Shaping a nanobody against a sensory rhodopsin transducer

The surface covered by the binder combines a stretch of exposed β-strand with neighbouring loops, and it mixes hydrophobic side chains with charged ones. It belongs to a bacterial sensory rhodopsin transducer, and the binder is a nanobody.

Target sequence: MRPRSAGVGATTWVVADGYIPPRSSGPEPEMTSHDSICMLNAGDTGARVLVRVYFTDREPAGPFVLSIPARRAFHQRINDLHDPERIPVGTDYCLVVTSDVPIVVQHTRLDSRQEANALMSTIAFPVSPQELPGFPPGLSRG

Starting nanobody: DVQLQASGGGSVQAGGSLRLSCVASQNINDFDYMGWYRQVPGSQRERVALIFKDFAVYAGSVEGRFTISRDNAKNSIYLQMNNLKPEDSAVYYCRAEGIESYWGQGTQVTVSS

Backbone model:
Amino acid sequence: MRPRSAGVGATTWVVADGYIPPRSSGPEPEMTSHDSICMLNAGDTGARVLVRVYFTDREPAGPFVLSIPARRAFHQRINDLHDPERIPVGTDYCLVVTSDVPIVVQHTRLDSRQEANALMSTIAFPVSPQELPGFPPGLSRG
Amino acid sequence: DVQLQASGGGSVQAGGSLRLSCVASQNINDFDYMGWYRQVPGSQRERVALIFKDFAVYAGSVEGRFTISRDNAKNSIYLQMNNLKPEDSAVYYCRAEGIESYWGQGTQVTVSS
Repeated sequence: MRPRSAGVGATTWVVADGYIPPRSSGPEPEMTSHDSICMLNAGDTGARVLVRVYFTDREPAGPFVLSIPARRAFHQRINDLHDPERIPVGTDYCLVVTSDVPIVVQHTRLDSRQEANALMSTIAFPVSPQELPGFPPGLSRG
Repeated sequence: DVQLQASGGGSVQAGGSLRLSCVASQNINDFDYMGWYRQVPGSQRERVALIFKDFAVYAGSVEGRFTISRDNAKNSIYLQMNNLKPEDSAVYYCRAEGIESYWGQGTQVTVSS
């Protein structure tokens, strides 16, 4: 038996919370309010990652394409996504993250609208790809 | 130093077809992905199609009509554009994403009614 676990984690992750606070206090860029995903590719193969952003009142944005080299971490502020479009601040959304190799995904938010900052962090929710036909769009079901 | 040479643009009547080509100066497997973008004057450049690994994504407005492909032996990607509409008229740019973003010179596509 040949394990496919050169990496750790899963190939599909959901974050059922997303929000970029529209104002900030403190030094830029480190104290800029942000929403982010933090990813680990612990495997020996580079990861190609798609992010889709689902809104409450309009069609999803994306996919946004990211690459994580083998055996590397990658931190992406949602504020900084721009291709194909920017994600509006002050707007609720959710994220679906898919990868062609196993990765681990965490979500973190800094809300610096007040001097008493608010931080939250959670591991994303891993989803089995076999149970979701046609989900998410943009990757081959191989 | 990465060079991308886009070609294949031209004028065609609505319903027609064109095939764009983009040749890279290095092995295209070294890029994270490649793709086609287009721009109409006065608008932002928009993503049309991307290709990475054995996988392609398309803008909704072109899905079913355009097909992106690659030929690793020729260090090239292509955009087959079928059933062209006047709203497809734009300058089309090839992009490769690696250590930096690399862009080719544009090739004009004009679709007349």

Residues are numbered sequentially along each chain, without an antibody numbering scheme. All structures, and all verdicts on whether a swap helps, hurts or leaves binding alone, come from computation rather than measurement. Swaps always refer to the binder. Each variant is built on and compared with the incumbent, the best design so far.

1. We begin with K53→D and V57→H in CDR2. Binder K53 lies against target R48 and forms a salt bridge with target D100, while V57 rests on target P63. Predicted affinity increases greatly, and this variant becomes the incumbent. D53 now pairs with R48, H57 stays on P63, and target D83 gains a hydrogen bond from binder Y33 and a salt bridge from binder R47. Turning repulsion at R48 into attraction plausibly outweighs the new like-charge approach to D100, though either swap could contribute.

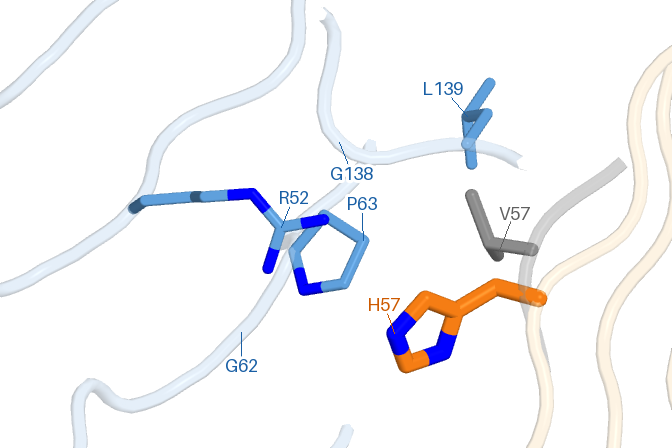
V57→H near target R52, G62 and P63, with the old side chain gray, the new one orange and target residues blue. The close-ups each come from a single predicted structure, whose polar contacts are dashed; the description keeps to bonds found in a majority of the models.

2. Next come F55→H in CDR2 and R95→H in CDR3. F55 grazes target L139 and G142, and R95 forms a salt bridge with target D83. Predicted affinity decreases sharply. H55 lies against L139, but H95 hardly reaches D83. A short, mostly neutral histidine is probably a poor substitute for arginine here.

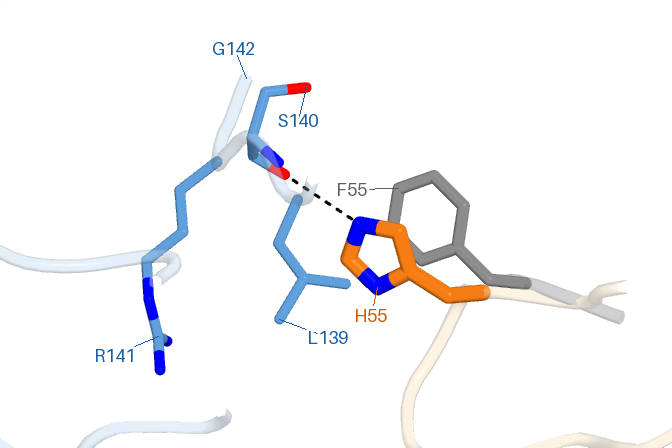
F55→H beside target L139, S140, R141 and G142.

3. This variant combines F52→M in CDR2 with R95→Y. Binder F52 covers target R48, L50, V65 and L139, while R95 pairs with target D83. The result is a decrease in predicted affinity. M52 retains only R48 and V65, Y95 touches D83 without a salt bridge, and binder D32 loses its backbone hydrogen bond to R48. New contacts elsewhere, including a salt bridge from binder D54 to R48, apparently cannot compensate.

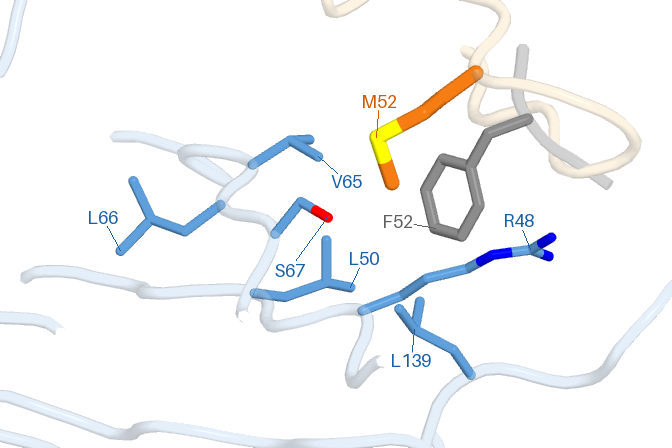
F52→M among target R48, L50, V65 and L139.

4. In CDR1 we take F31→L and Y33→K. F31 only brushes target R48, whereas Y33 sits on target V65 and hydrogen-bonds to target D83. Predicted affinity decreases steeply, and no reliable binding arrangement emerges. Lysine may be unable to replace the ring on V65, but there are no new contacts to check.

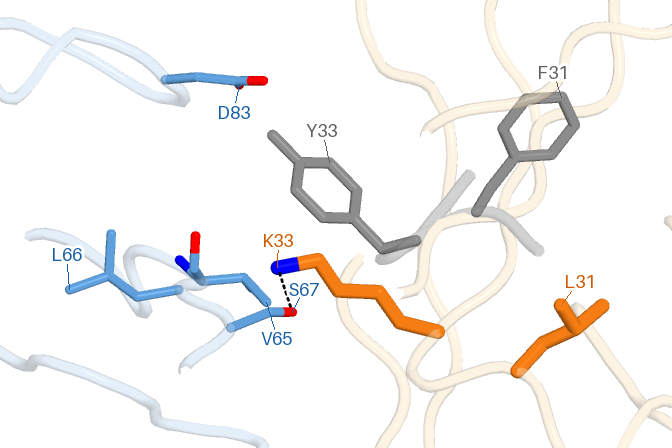
Y33→K, made with F31→L, near target V65 and D83.

5. F52→D is paired with D54→N. The phenylalanine covers the hydrophobic patch around target L50 and V65, and D54 shares a backbone hydrogen bond with target G142. A large decrease in predicted affinity follows, with the binder's placement uncertain. Burying a carboxylate on that patch would probably be costly.

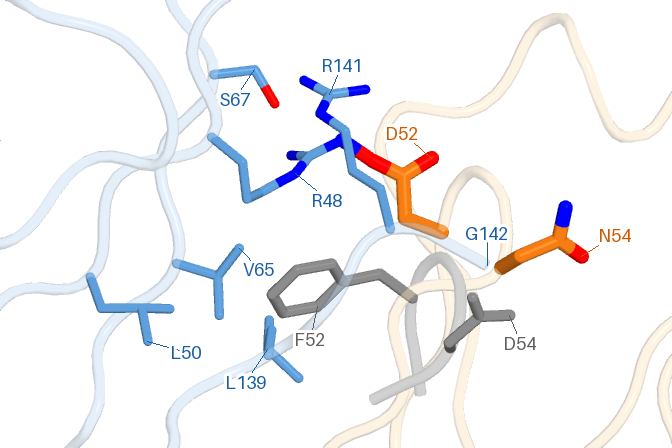
F52→D and D54→N, with target R48, L50, V65 and G142.

6. Now consider F55→Y and, in CDR3, E100→G. F55 has only glancing contact with target L139 and G142, and binder E100 has no lasting contact. Predicted affinity increases, making this the incumbent. Y55 lies on target L50 and hydrogen-bonds to target R52, while G100 has no lasting partner either. The added hydroxyl is the likelier explanation, although the glycine could act indirectly.

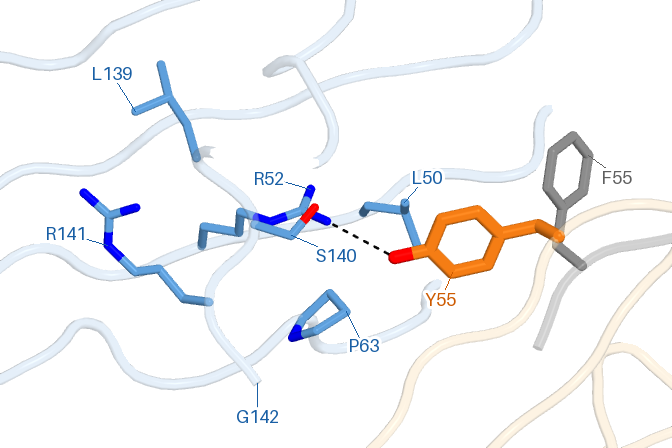
F55→Y with target L50, R52, P63 and L139.

7. Y33→F comes with D54→S. Y33 contacts target V65 and D83, while D54 has no regular partner in this incumbent. Predicted affinity decreases greatly, and the complex cannot be modelled with confidence. Phenylalanine lacks the hydroxyl that bonds to D83, but the serine may also matter.

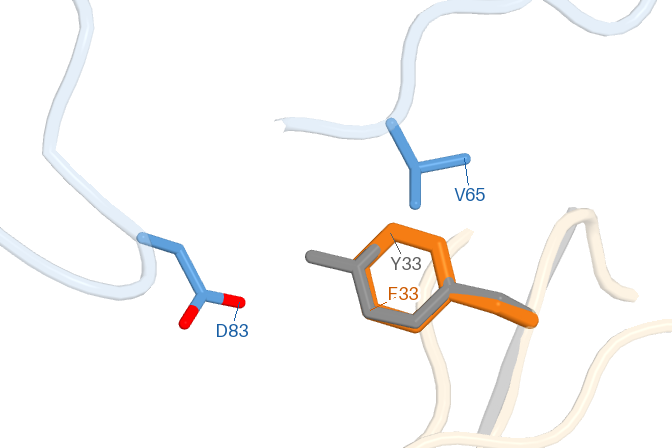
Y33→F near target V65 and D83, with the variant overlaid on the incumbent's pose.

8. Here Y33→F, at the same V65 and D83 contacts on the target, accompanies D30→S at a CDR1 position with no persistent contact. Again predicted affinity decreases sharply, without a dependable pose. The missing hydroxyl is a shared suspect, though both this variant and the last also remove a negative charge.

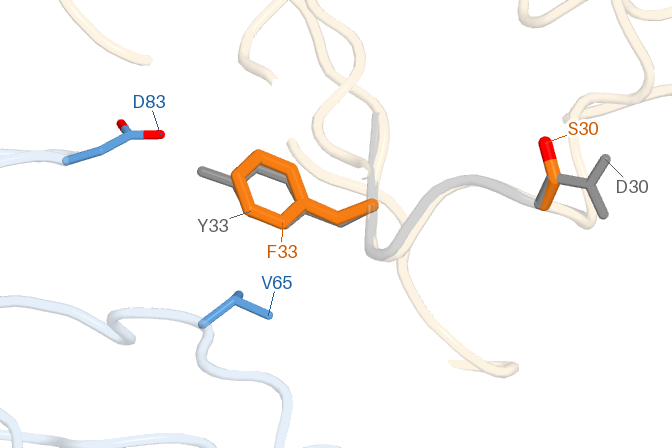
Y33→F, made with D30→S, near target V65 and D83, overlaid on the incumbent's pose.

9. Y33→F is now combined with F52→L. Both original rings touch target V65; Y33 also bonds to target D83, and F52 reaches target R48 and L50. Predicted affinity is essentially unchanged, and the incumbent stays. F33 keeps V65, L52 touches R48 and target L139, binder D32 settles against R48, and binder D53 no longer crowds target D100. These adjustments may offset the lost hydrogen bond, so the hydroxyl appears dispensable in some settings.

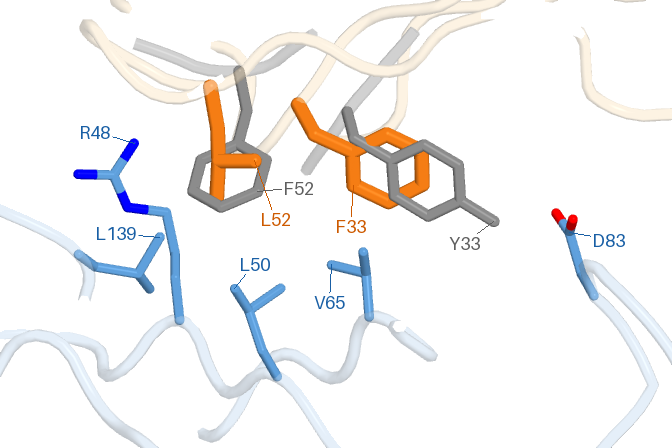
F52→L and Y33→F among target R48, L50, V65, D83 and L139.

10. The next pair is Y33→F and S101→D. Y33 holds target V65 and D83, while S101 in CDR3 has no stable contact. Predicted affinity decreases. F33 remains on V65 without the bond to D83, and D101 finds no partner. That lost bond may explain the decline, but contacts alone do not explain why the variants carrying F33 differ so much.

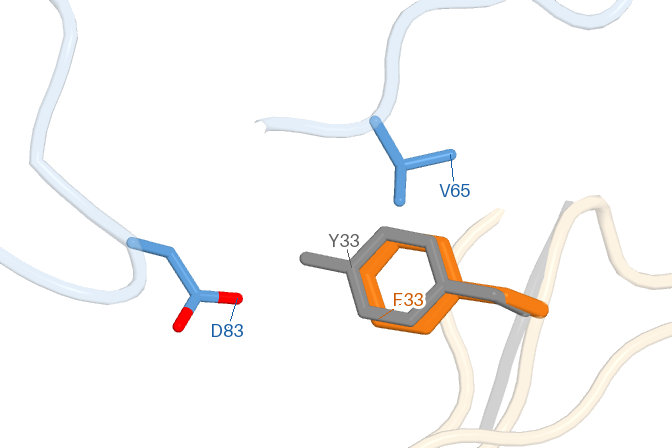
Y33→F beside target V65 and D83.

11. Y33→T and Y55→F change the tyrosines that hydrogen-bond to target D83 and R52 and rest on target V65 and L50, respectively. There is a large decrease in predicted affinity. The binder shifts: T33 still touches V65, F55 moves to target L139, and binder L50 leaves V65. Losing both hydrogen bonds probably loosens the fit.

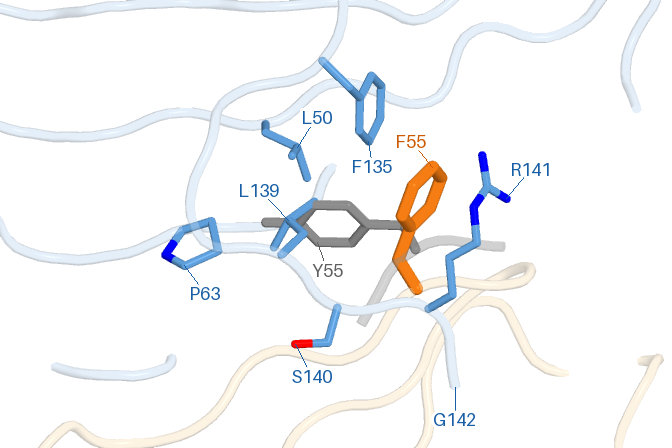
Y55→F near target L50, P63 and L139.

12. With D53→S and Y55→F, we alter the salt bridge to target R48 and the tyrosine touching target L50 and R52. Predicted affinity decreases greatly, and no convincing pose is found. Both arginines would lose a polar partner, which is a plausible cause.

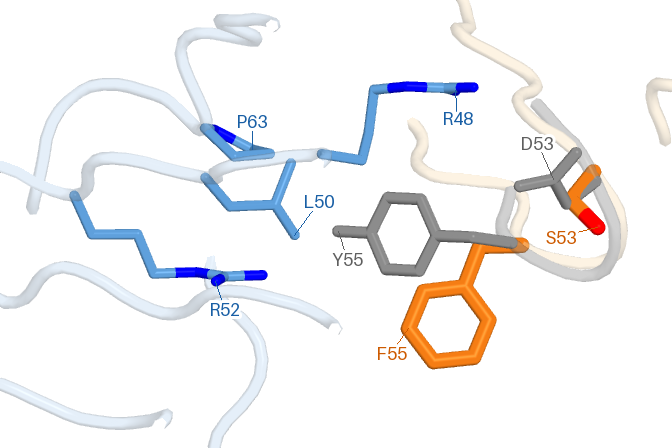
Y55→F and D53→S with target R48, L50 and R52, overlaid on the incumbent's pose.

13. D32→Q in CDR1 joins F52→Y. D32 hydrogen-bonds to target S67 and, through a backbone bond, to target R48; F52 covers R48 and target L50 and V65. Predicted affinity decreases heavily, leaving the binding mode unresolved. A hydroxyl may fit poorly on the hydrophobic patch, and glutamine may disturb the bond to S67.

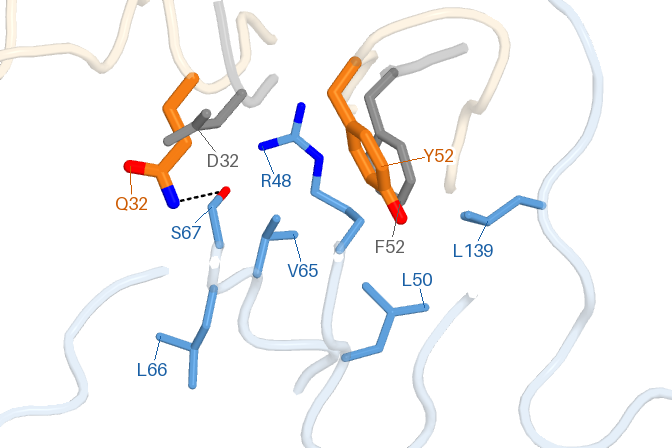
F52→Y and D32→Q near target R48, L50, V65 and S67.

14. D32→W and L50→Y introduce larger rings. D32 bonds to target R48 and S67, and binder L50 in CDR2 touches target V65. The decrease in predicted affinity is large. In a different pose, W32 spreads over target R48, L50, V65, P136 and G138, while Y50 hydrogen-bonds to target E85 and the G62 backbone. The added bulk probably displaces the binder, and plentiful new contacts need not mean a better fit.

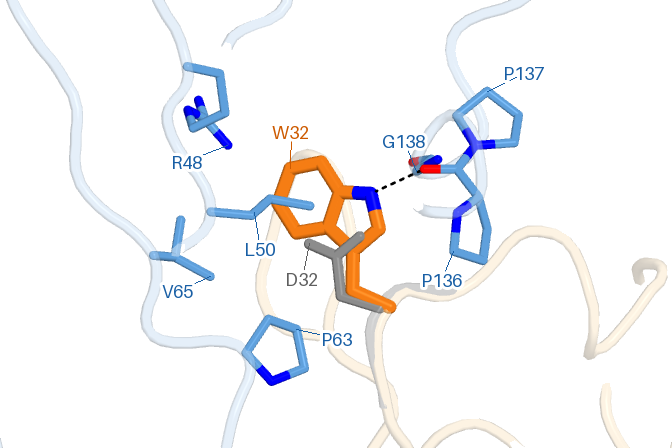
D32→W near target R48, L50, V65 and P136, with the old binder overlaid on the new pose.

15. We turn to F52→W and Y55→F. F52 covers target R48, L50 and V65, and Y55 meets target L50 and R52. Predicted affinity decreases sharply. W52 keeps the same partners, but F55 trades its own for target L139, and binder D32 loses its backbone bond to R48. The lost hydrogen bonds seem to outweigh any relief from binder D53 no longer crowding target D100.

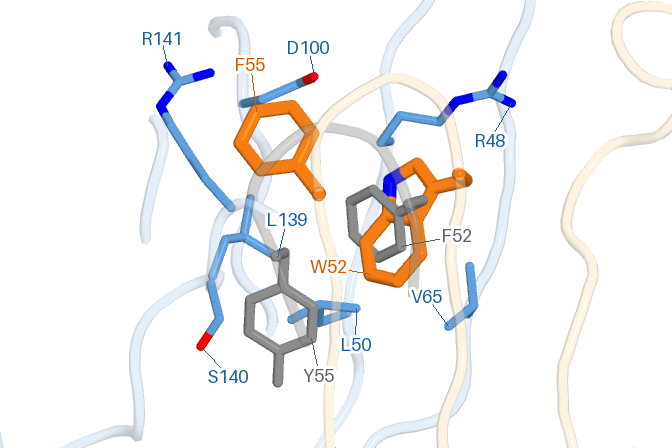
F52→W and Y55→F among target R48, L50, V65 and L139.

16. D32→Q and H57→Q replace the residues that bond to target R48 and S67 and rest on target P63, respectively. Predicted affinity decreases. The pose shifts, with Q32 keeping the backbone bond to R48 but not the bond to S67, and Q57 remaining on P63. Aspartate's shorter reach or histidine's flat ring may suit this surface better.

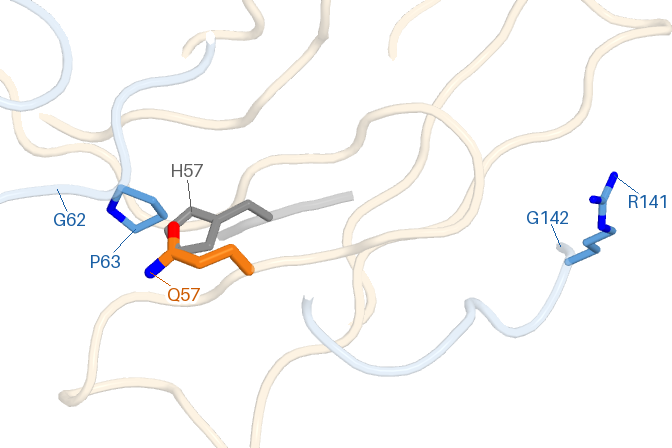
H57→Q beside target G62 and P63.

17. Y33→R and L50→W change two binder residues that touch target V65, with Y33 also bonding to target D83. Predicted affinity decreases greatly, and no trustworthy pose results. Charge and extra bulk beside V65 may both be unwelcome.

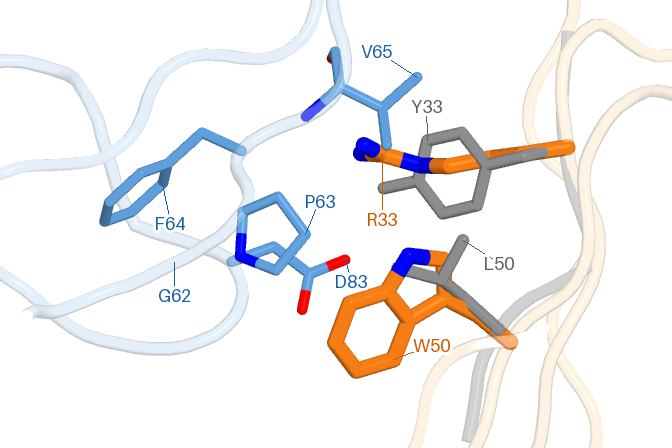
Y33→R and L50→W near target P63, V65 and D83, overlaid on the incumbent's pose.

Variant 6 is the best overall, carrying K53→D, F55→Y, V57→H and E100→G. Its predicted affinity is far above that of the start, and its modelled interface is moderately confident.

Final nanobody: DVQLQASGGGSVQAGGSLRLSCVASQNINDFDYMGWYRQVPGSQRERVALIFDDYAHYAGSVEGRFTISRDNAKNSIYLQMNNLKPEDSAVYYCRAEGIGSYWGQGTQVTVSS

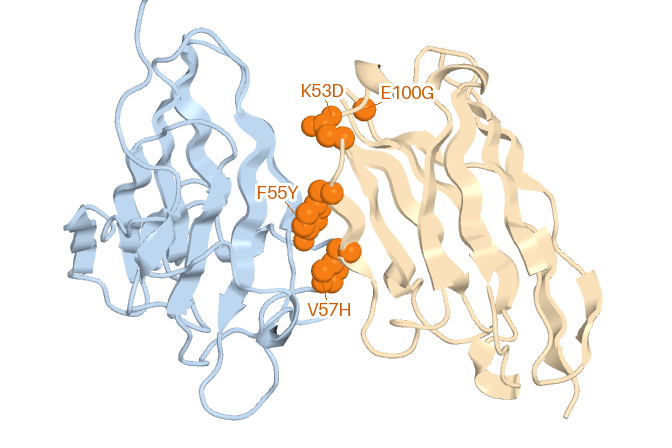
The final complex, with the target pale blue, the binder pale orange and side chains that differ from the start as orange spheres.

What does this target want? The predictions favor moderately sized hydrophobic side chains over target L50 and V65, supplied by binder Y33, L50 and F52. Around that patch they favor matched polar partners: aspartate at binder 53 for target R48, tyrosine at 55 for target R52, and aspartate at 32 for target S67, with histidine at 57 on target P63. Target D83 is best served by binder R95 and framework R47 as positive charges, and by Y33 and framework Y37 as hydrogen-bond donors.

The predictions argue against charge at binder 33 or 52, extra bulk at 32, 50 or 52, and giving up R95 or the Y55 hydroxyl. Phenylalanine at 33 is tolerated only alongside leucine at 52 among the pairs tried. Because every variant carries two swaps, each preference for a single position remains an inference.